# Shaping a minibinder for chemosensory protein A 86a

The target is chemosensory protein A 86a, from flies of the melanogaster group. Its binding site consists mostly of loops, with a helical patch and a little strand alongside.

Target sequence: MLKYTVLVLLIGIPKLLLQAQMSYEAIFVSVTSEENSKPFDLSNLRLIGRERILNGTFEILEDLDDEHFQISVEIYTNPARDGNYKLLPMSVPRQGVCTFFKKYGFYFRDCIKNGINTDLFLNTTSCLFPKGHYYLKNVTINVQNWPKIMQRGLCRHIAFFYKNNVPMGSYNLTSSIEDRAPNFNLRPL

Starting binder, 67 residues: MSEEARDAIEMFVPFAPEGDEERSEKTYKMLLEQLKEYGVDVSDDEILDYILEIGGEEHAEAFLRAL

Predicted complex (target, then binder):
Amino acid sequence: MLKYTVLVLLIGIPKLLLQAQMSYEAIFVSVTSEENSKPFDLSNLRLIGRERILNGTFEILEDLDDEHFQISVEIYTNPARDGNYKLLPMSVPRQGVCTFFKKYGFYFRDCIKNGINTDLFLNTTSCLFPKGHYYLKNVTINVQNWPKIMQRGLCRHIAFFYKNNVPMGSYNLTSSIEDRAPNFNLRPL
Amino acid sequence: MSEEARDAIEMFVPFAPEGDEERSEKTYKMLLEQLKEYGVDVSDDEILDYILEIGGEEHAEAFLRAL
Repeated sequence: MLKYTVLVLLIGIPKLLLQAQMSYEAIFVSVTSEENSKPFDLSNLRLIGRERILNGTFEILEDLDDEHFQISVEIYTNPARDGNYKLLPMSVPRQGVCTFFKKYGFYFRDCIKNGINTDLFLNTTSCLFPKGHYYLKNVTINVQNWPKIMQRGLCRHIAFFYKNNVPMGSYNLTSSIEDRAPNFNLRPL
Repeated sequence: MSEEARDAIEMFVPFAPEGDEERSEKTYKMLLEQLKEYGVDVSDDEILDYILEIGGEEHAEAFLRAL
């Protein structure tokens, strides 16, 4: 009897672990900004080590709300990794910053958790990003909520920020989308 | 419809730019090319129905133009 119980548990655990793994990973290559960009100051953020961990401090220079602040995003790809970036038809059209984080936040929410990776706290009743100094700690890209099918290569997201529809700055995130190692990592928990 | 097809559609719909007919059409052409490249078994009608459900009429019309 005990042998059958142990066997059933062992069979079940590996299947659950395999279902959680993506065939690819995403790694930070660079996080940069246009000179004098607002509403963020990212100048004290660093990519650290071979794992490219995003770490340091950032500033929000004024209270960000949906009424006054907008964001748009353009997406470029370089699948050949040869410096030839191509603009994708996919984009995020200009919209309020709070509307943007409500709609797209699930792509990065698990990388940047309050009390673990940051001290930035959002008001749950209204979306407001308060002016202040904040930290980022141990931030890596988590693709768990990303599609199972993803083009490999370099990917560049350029976020443009607006105050009352007037451009105030831009921020450039470059990442590398890479195949995960072919052997399954069936580690005991 | 398969989980792979659903996941792909759910990724593309938010990034098909509303109010831009040319880019939204091209975005759905890219979805179709990606589904074909990876051998995802899904019909155009299944894709259309799901796009309409999660994205609404503007997105469904963009997908129809991409066919």

Three parts of the target matter here: the loop from Leu87 to Pro93, with Glu74 and Ile75 nearby; the helical patch of Lys103, Tyr104 and Tyr107; and the loop from Trp146 to Arg152. The binder meets them with its first two helices. Every swap is in the binder, and any residue numbered above 67 belongs to the target.

All structures and outcomes come from comparing computed models, and none is measured. Each variant is made from, and judged against, the best design so far, called the parent sequence.

## Tryptophan in place of Met11

Met11, in the binder's first helix, rests against the target's Tyr107 and Pro147. With tryptophan here, predicted affinity stands above that of the parent sequence. The indole keeps both partners and also reaches Trp146 and Met150, so a broad ring probably fills this hydrophobic patch better than a slender chain. Trp11 is carried forward.

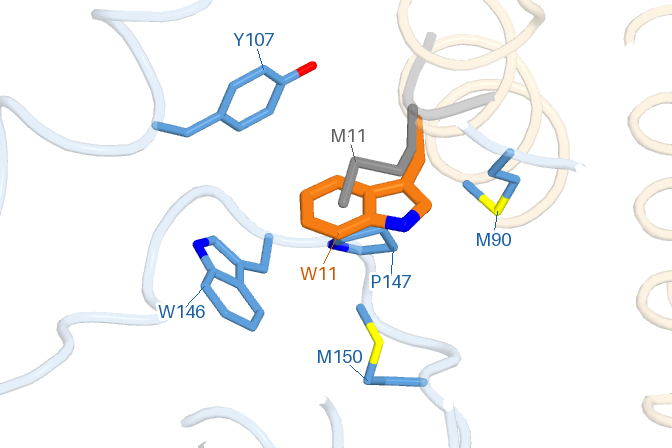
Tryptophan (orange, new) in place of Met11 (gray, old), with the target's Met90, Tyr107, Trp146, Pro147 and Met150 in blue. Here and below, any dashes link polar atoms that lie close in one sampled model; the text counts only contacts that most of the models share.

## Leucine in place of Met30

Met30, in the second helix, lies across the target's Leu88, Pro89 and Met90. Judged against the parent sequence, leucine confers essentially no change in predicted binding. It keeps only Pro89, while the target's Lys148–Ile149 segment gains contacts with Glu4, Ala8 and Val40 and loses Gln34. These shifts may offset the shorter reach. The parent keeps Met30.

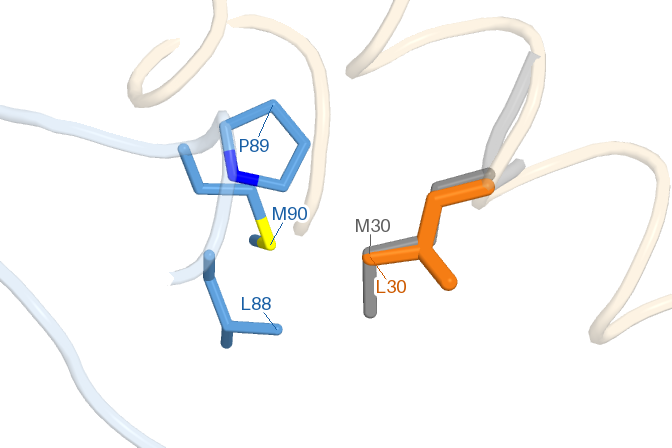
Leucine in place of Met30, beside the target's Leu88, Pro89 and Met90.

## Leucine in place of Glu10, glycine in place of Arg23

Glu10 only grazes the target's Tyr107. Arg23, in the second helix, forms a salt bridge with Glu74 and hydrogen bonds to the backbone of Leu88 and Pro89. Owing to the two swaps, the modelled complex weakens sharply, and the binder has no reliable placement. Glycine removes the side-chain bonds and tends to destabilize helices, but the leucine may share the blame. Neither swap is kept.

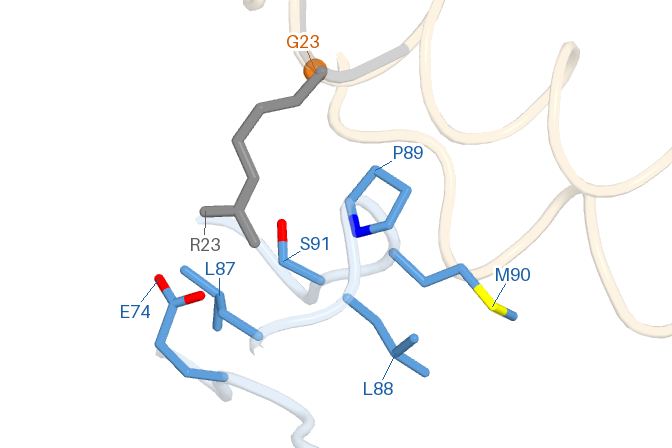
Glycine in place of Arg23, with the variant overlaid on the earlier pose near the target's Glu74 and Leu87 to Ser91.

## Tyrosine in place of Phe15, valine in place of Glu18

Phe15 sits among the target's Ile75, Met90, Val92, Tyr104 and Tyr107, and its backbone hydrogen bonds to that of Ser91. Glu18, in the following loop, pairs with Lys103. Predicted affinity after these swaps falls below that of the parent sequence.

Tyr15 retains the same partners, but Val18 makes no lasting contact, and the binder's Pro17 leaves Pro93. The cost could come from a hydroxyl in a greasy pocket or from an altered loop. The parent is unchanged.

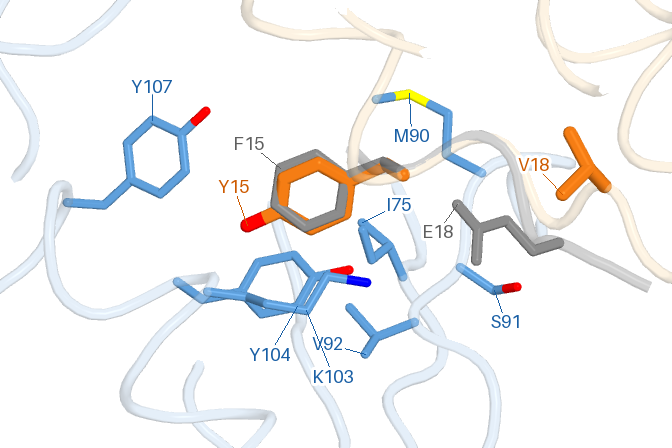
Tyrosine in place of Phe15 and valine in place of Glu18, with the target's Ile75, Met90, Val92, Lys103, Tyr104 and Tyr107.

## Glutamate in place of Thr27

Thr27, in the second helix, hydrogen bonds to the target backbone at Pro89 and Met90 and touches the Met90 side chain. Against the parent sequence, glutamate confers greatly diminished predicted binding, and no trustworthy pose emerges. Threonine's short hydroxyl can donate a hydrogen bond at close range. A longer carboxylate cannot, and would probably crowd the loop and repel its carbonyls. Thr27 stays.

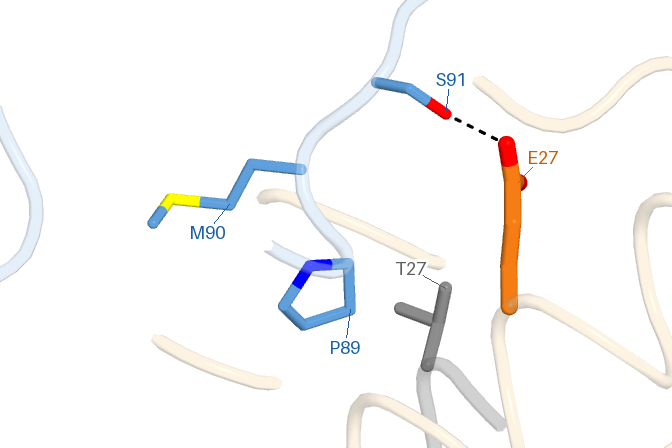
Glutamate in place of Thr27, next to the target's Pro89, Met90 and Ser91.

## Arginine in place of Asp7

Asp7, in the first helix, leans on the target's Pro147. With arginine, the modelled complex holds about as before. Arg7 still meets Pro147 and adds a hydrogen bond to the Gln144 backbone. Glu4, Ala8 and Trp11 also pick up contacts, so the contacts alone do not explain the flat result. The swap is not adopted.

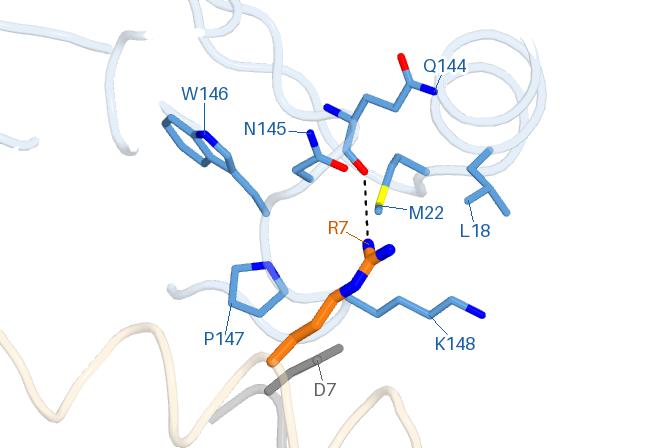
Arginine in place of Asp7, with the target's Gln144 to Lys148.

## Lysine in place of Phe12, asparagine in place of Arg23

Phe12, in the first helix, contacts the target's Met90, while Arg23 ties down Glu74 and the neighbouring loop backbone. Predicted affinity after this pair stands far below that of the parent sequence, and the docking becomes uncertain. Lysine brings charge to a hydrophobic contact, and asparagine is short and cannot form a salt bridge. This variant alone cannot separate the two effects, and it is discarded.

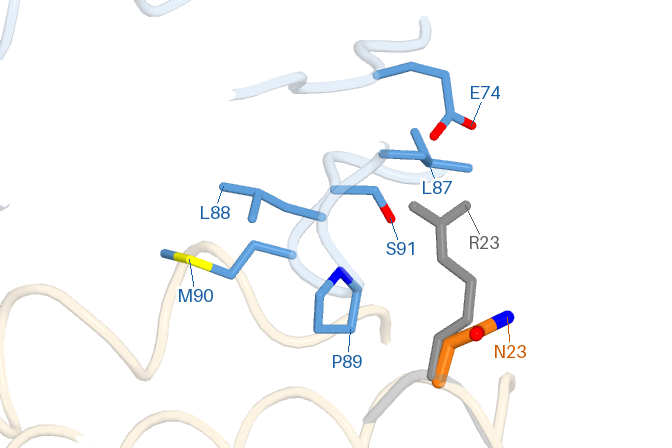
Asparagine in place of Arg23, with the variant superimposed on the earlier pose by the target's Glu74 and Leu87 to Ser91.

## Glutamate in place of Asp7, phenylalanine in place of Tyr38

Asp7 touches the target's Pro147, and Tyr38, in the second helix, touches Ile149. Judged against the parent sequence, the two swaps confer improved predicted binding.

Glu7 keeps Pro147 and reaches Lys148, forming a salt bridge and a hydrogen bond to its backbone. Phe38 covers both Ile149 and Met150. Glu4 also meets Lys148, and Ala8 and Val40 close on Ile149 as Gln34 withdraws. The longer acid and the less polar ring are both plausible contributors, and both enter the parent.

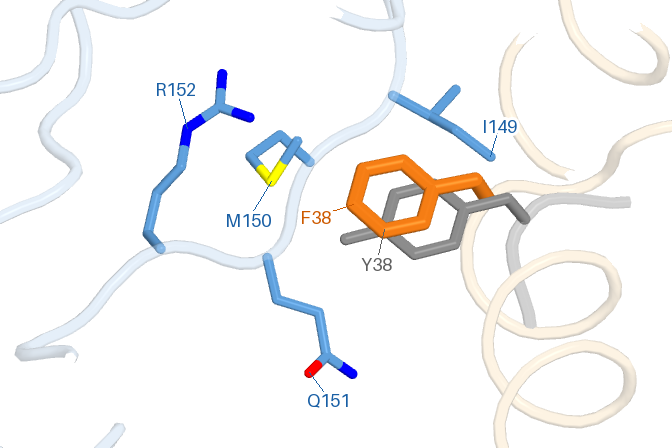
Phenylalanine in place of Tyr38, beside the target's Ile149 to Arg152.

## Aspartate in place of Glu3, serine in place of Glu7

Glu3 and Glu7 both form salt bridges with the target's Lys148, and Glu7 also engages its backbone and Pro147. After these swaps, the modelled complex is about as strong as before.

The salt bridges disappear, but Asp3 still touches Lys148, and Ser7 preserves the backbone bond and the Pro147 contact. Glu4 and Gln34 gain contacts with Ile149. The charge pairs therefore seem replaceable, perhaps because water competes for them. The parent retains both glutamates.

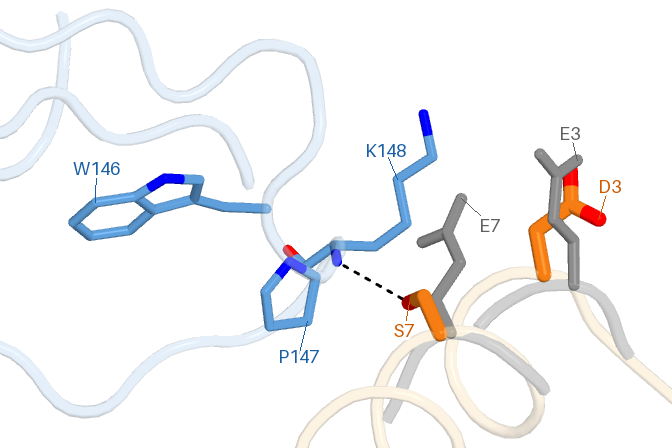
Aspartate in place of Glu3 and serine in place of Glu7, near the target's Trp146, Pro147 and Lys148.

## Tyrosine in place of Gln34

Gln34, in the second helix, only brushes the target's Ile149, Met150 and Gln151. With tyrosine, predicted affinity stands far below that of the parent sequence, and the model finds no convincing arrangement. Such light contacts do not explain the loss, though a bulky, rigid ring may not fit where flexible glutamine does. Gln34 remains.

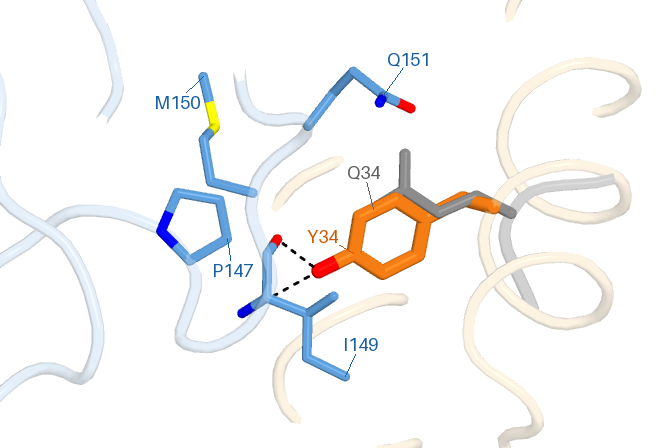
Tyrosine in place of Gln34, with the target's Pro147, Ile149, Met150 and Gln151.

## Isoleucine in place of Leu35, leucine in place of Phe38

Leu35 skims the target's Ile149, while Phe38 lies against Ile149 and Met150. Compared with the parent sequence, these swaps confer much poorer predicted binding.

Ile35 has no persistent target contact, and Leu38 loses Met150. Gln34 and Glu37 engage Ile149, but Ala8 leaves it, and Glu7 loses Pro147 and its backbone bond to Lys148. The binder appears to shift on this loop, whether through the missing ring or through isoleucine's branching within the helix. Both swaps are dropped.

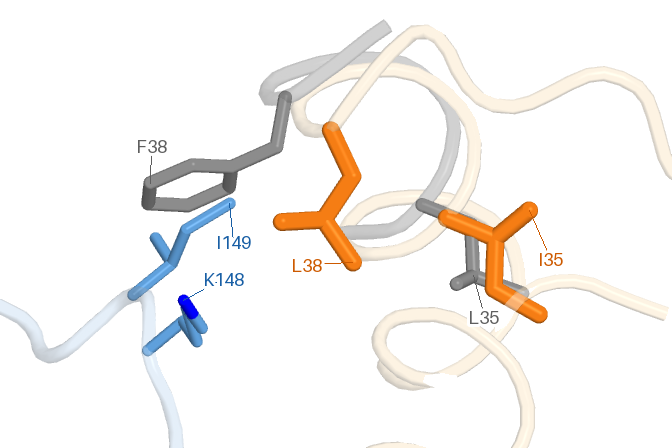
Isoleucine in place of Leu35 and leucine in place of Phe38, with the old binder overlaid on the new pose by the target's Lys148 and Ile149.

## Phenylalanine in place of Trp11, aspartate in place of Pro14

Trp11 contacts the target's Tyr107, Trp146, Pro147 and Met150. Pro14, also in the first helix, rests on Tyr104 and shares a backbone hydrogen bond with it. Owing to the two swaps, the modelled complex strengthens.

Phe11 trades Trp146 for Met90. Asp14 keeps the bond to Tyr104 and now both touches and hydrogen bonds to Tyr107, although Glu18 loses its salt bridge with Lys103. A carboxylate suits a tyrosine hydroxyl, and removing proline may ease the helix, but neither swap is tested alone. Both are carried forward.

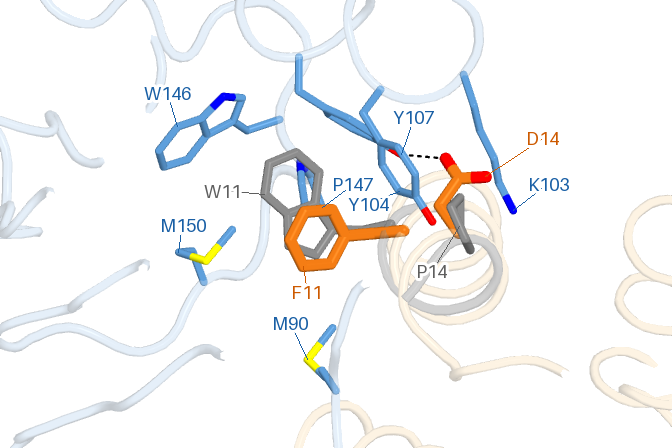
Phenylalanine in place of Trp11 and aspartate in place of Pro14, among the target's Met90, Tyr104, Tyr107, Trp146, Pro147 and Met150.

## Aspartate in place of Glu18

Glu18 now makes only glancing contact with the target's Pro93 and Lys103. Predicted affinity after the swap stands level with that of the parent sequence. Aspartate stays just as marginal, so the length of this acid seems unimportant. The parent keeps Glu18.

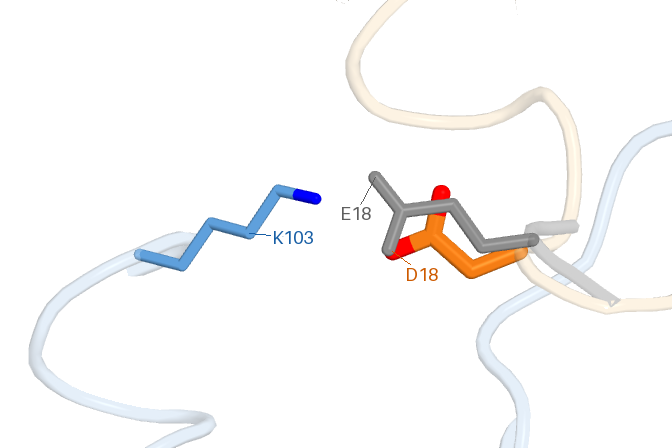
Aspartate in place of Glu18, near the target's Lys103.

## Tyrosine in place of Phe11

Phe11 nestles among the target's Met90, Tyr107, Pro147 and Met150. Judged against the parent sequence, tyrosine confers no appreciable change in predicted binding. It has the same partners, which suggests that the ring does the work and the hydroxyl is merely tolerated. Phe11 stays.

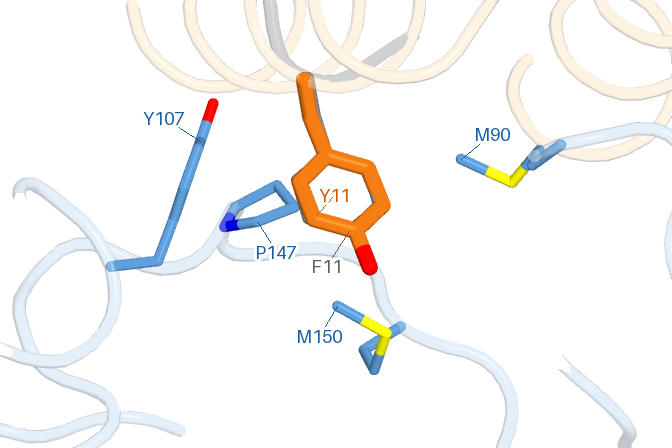
Tyrosine in place of Phe11, with the target's Met90, Tyr107, Pro147 and Met150.

## Tryptophan in place of Phe11, asparagine in place of Arg23

Phe11 occupies the same hydrophobic patch, and Arg23 bonds to the target's Glu74 and the backbone from Leu88 to Met90. With both swapped, the modelled complex holds much as before.

Trp11 regains Trp146 and gives up Met90, while Asn23 merely touches Pro89. Arginine's polar network is thus dispensable in this setting. That casts suspicion on Lys12 in the earlier asparagine variant, although the parent has changed since then. Neither swap is retained.

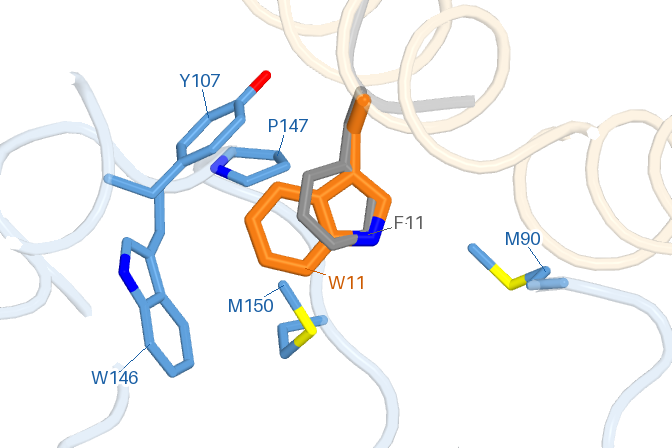
Tryptophan in place of Phe11, with the target's Met90, Tyr107, Trp146, Pro147 and Met150.

## The resulting design

The best design overall carries Glu7, Phe11, Asp14 and Phe38. It is predicted to bind far better than the starting sequence, and its interface is modelled with confidence.

Final binder: MSEEAREAIEFFVDFAPEGDEERSEKTYKMLLEQLKEFGVDVSDDEILDYILEIGGEEHAEAFLRAL

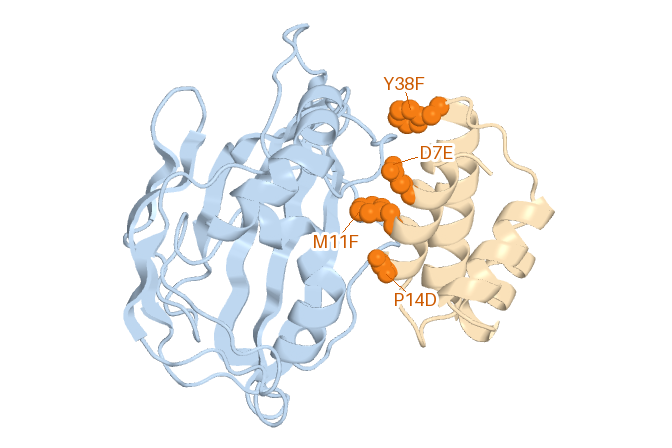
The whole final complex, with the target pale blue, the binder pale orange and side chains that differ from the start as orange spheres.

## What this target asks of a binder

The predictions favor an aromatic core. Binder position 11 takes phenylalanine, tyrosine or tryptophan against the target's Tyr107, Pro147 and Met150. Phe15 fills the pocket by Ile75, Val92 and Tyr104, Phe12 meets Met90, and Phe38 covers Ile149 and Met150.

Around that core, the models favor a small hydrogen bond donor, threonine, at position 27 for the Pro89–Met90 backbone. They also support aspartate at 14 beside Tyr107, though it arrived with another swap. Positions 3, 7 and 30 allow some variety, and the salt bridges to the target's Lys148, Lys103 and Glu74 each appear dispensable in at least one setting.

The clearest predicted hazards are glutamate at 27 and tyrosine at 34. The pairs Leu10 with Gly23, Lys12 with Asn23, Ile35 with Leu38 and, less severely, Tyr15 with Val18 are also disfavored, without either member being singled out.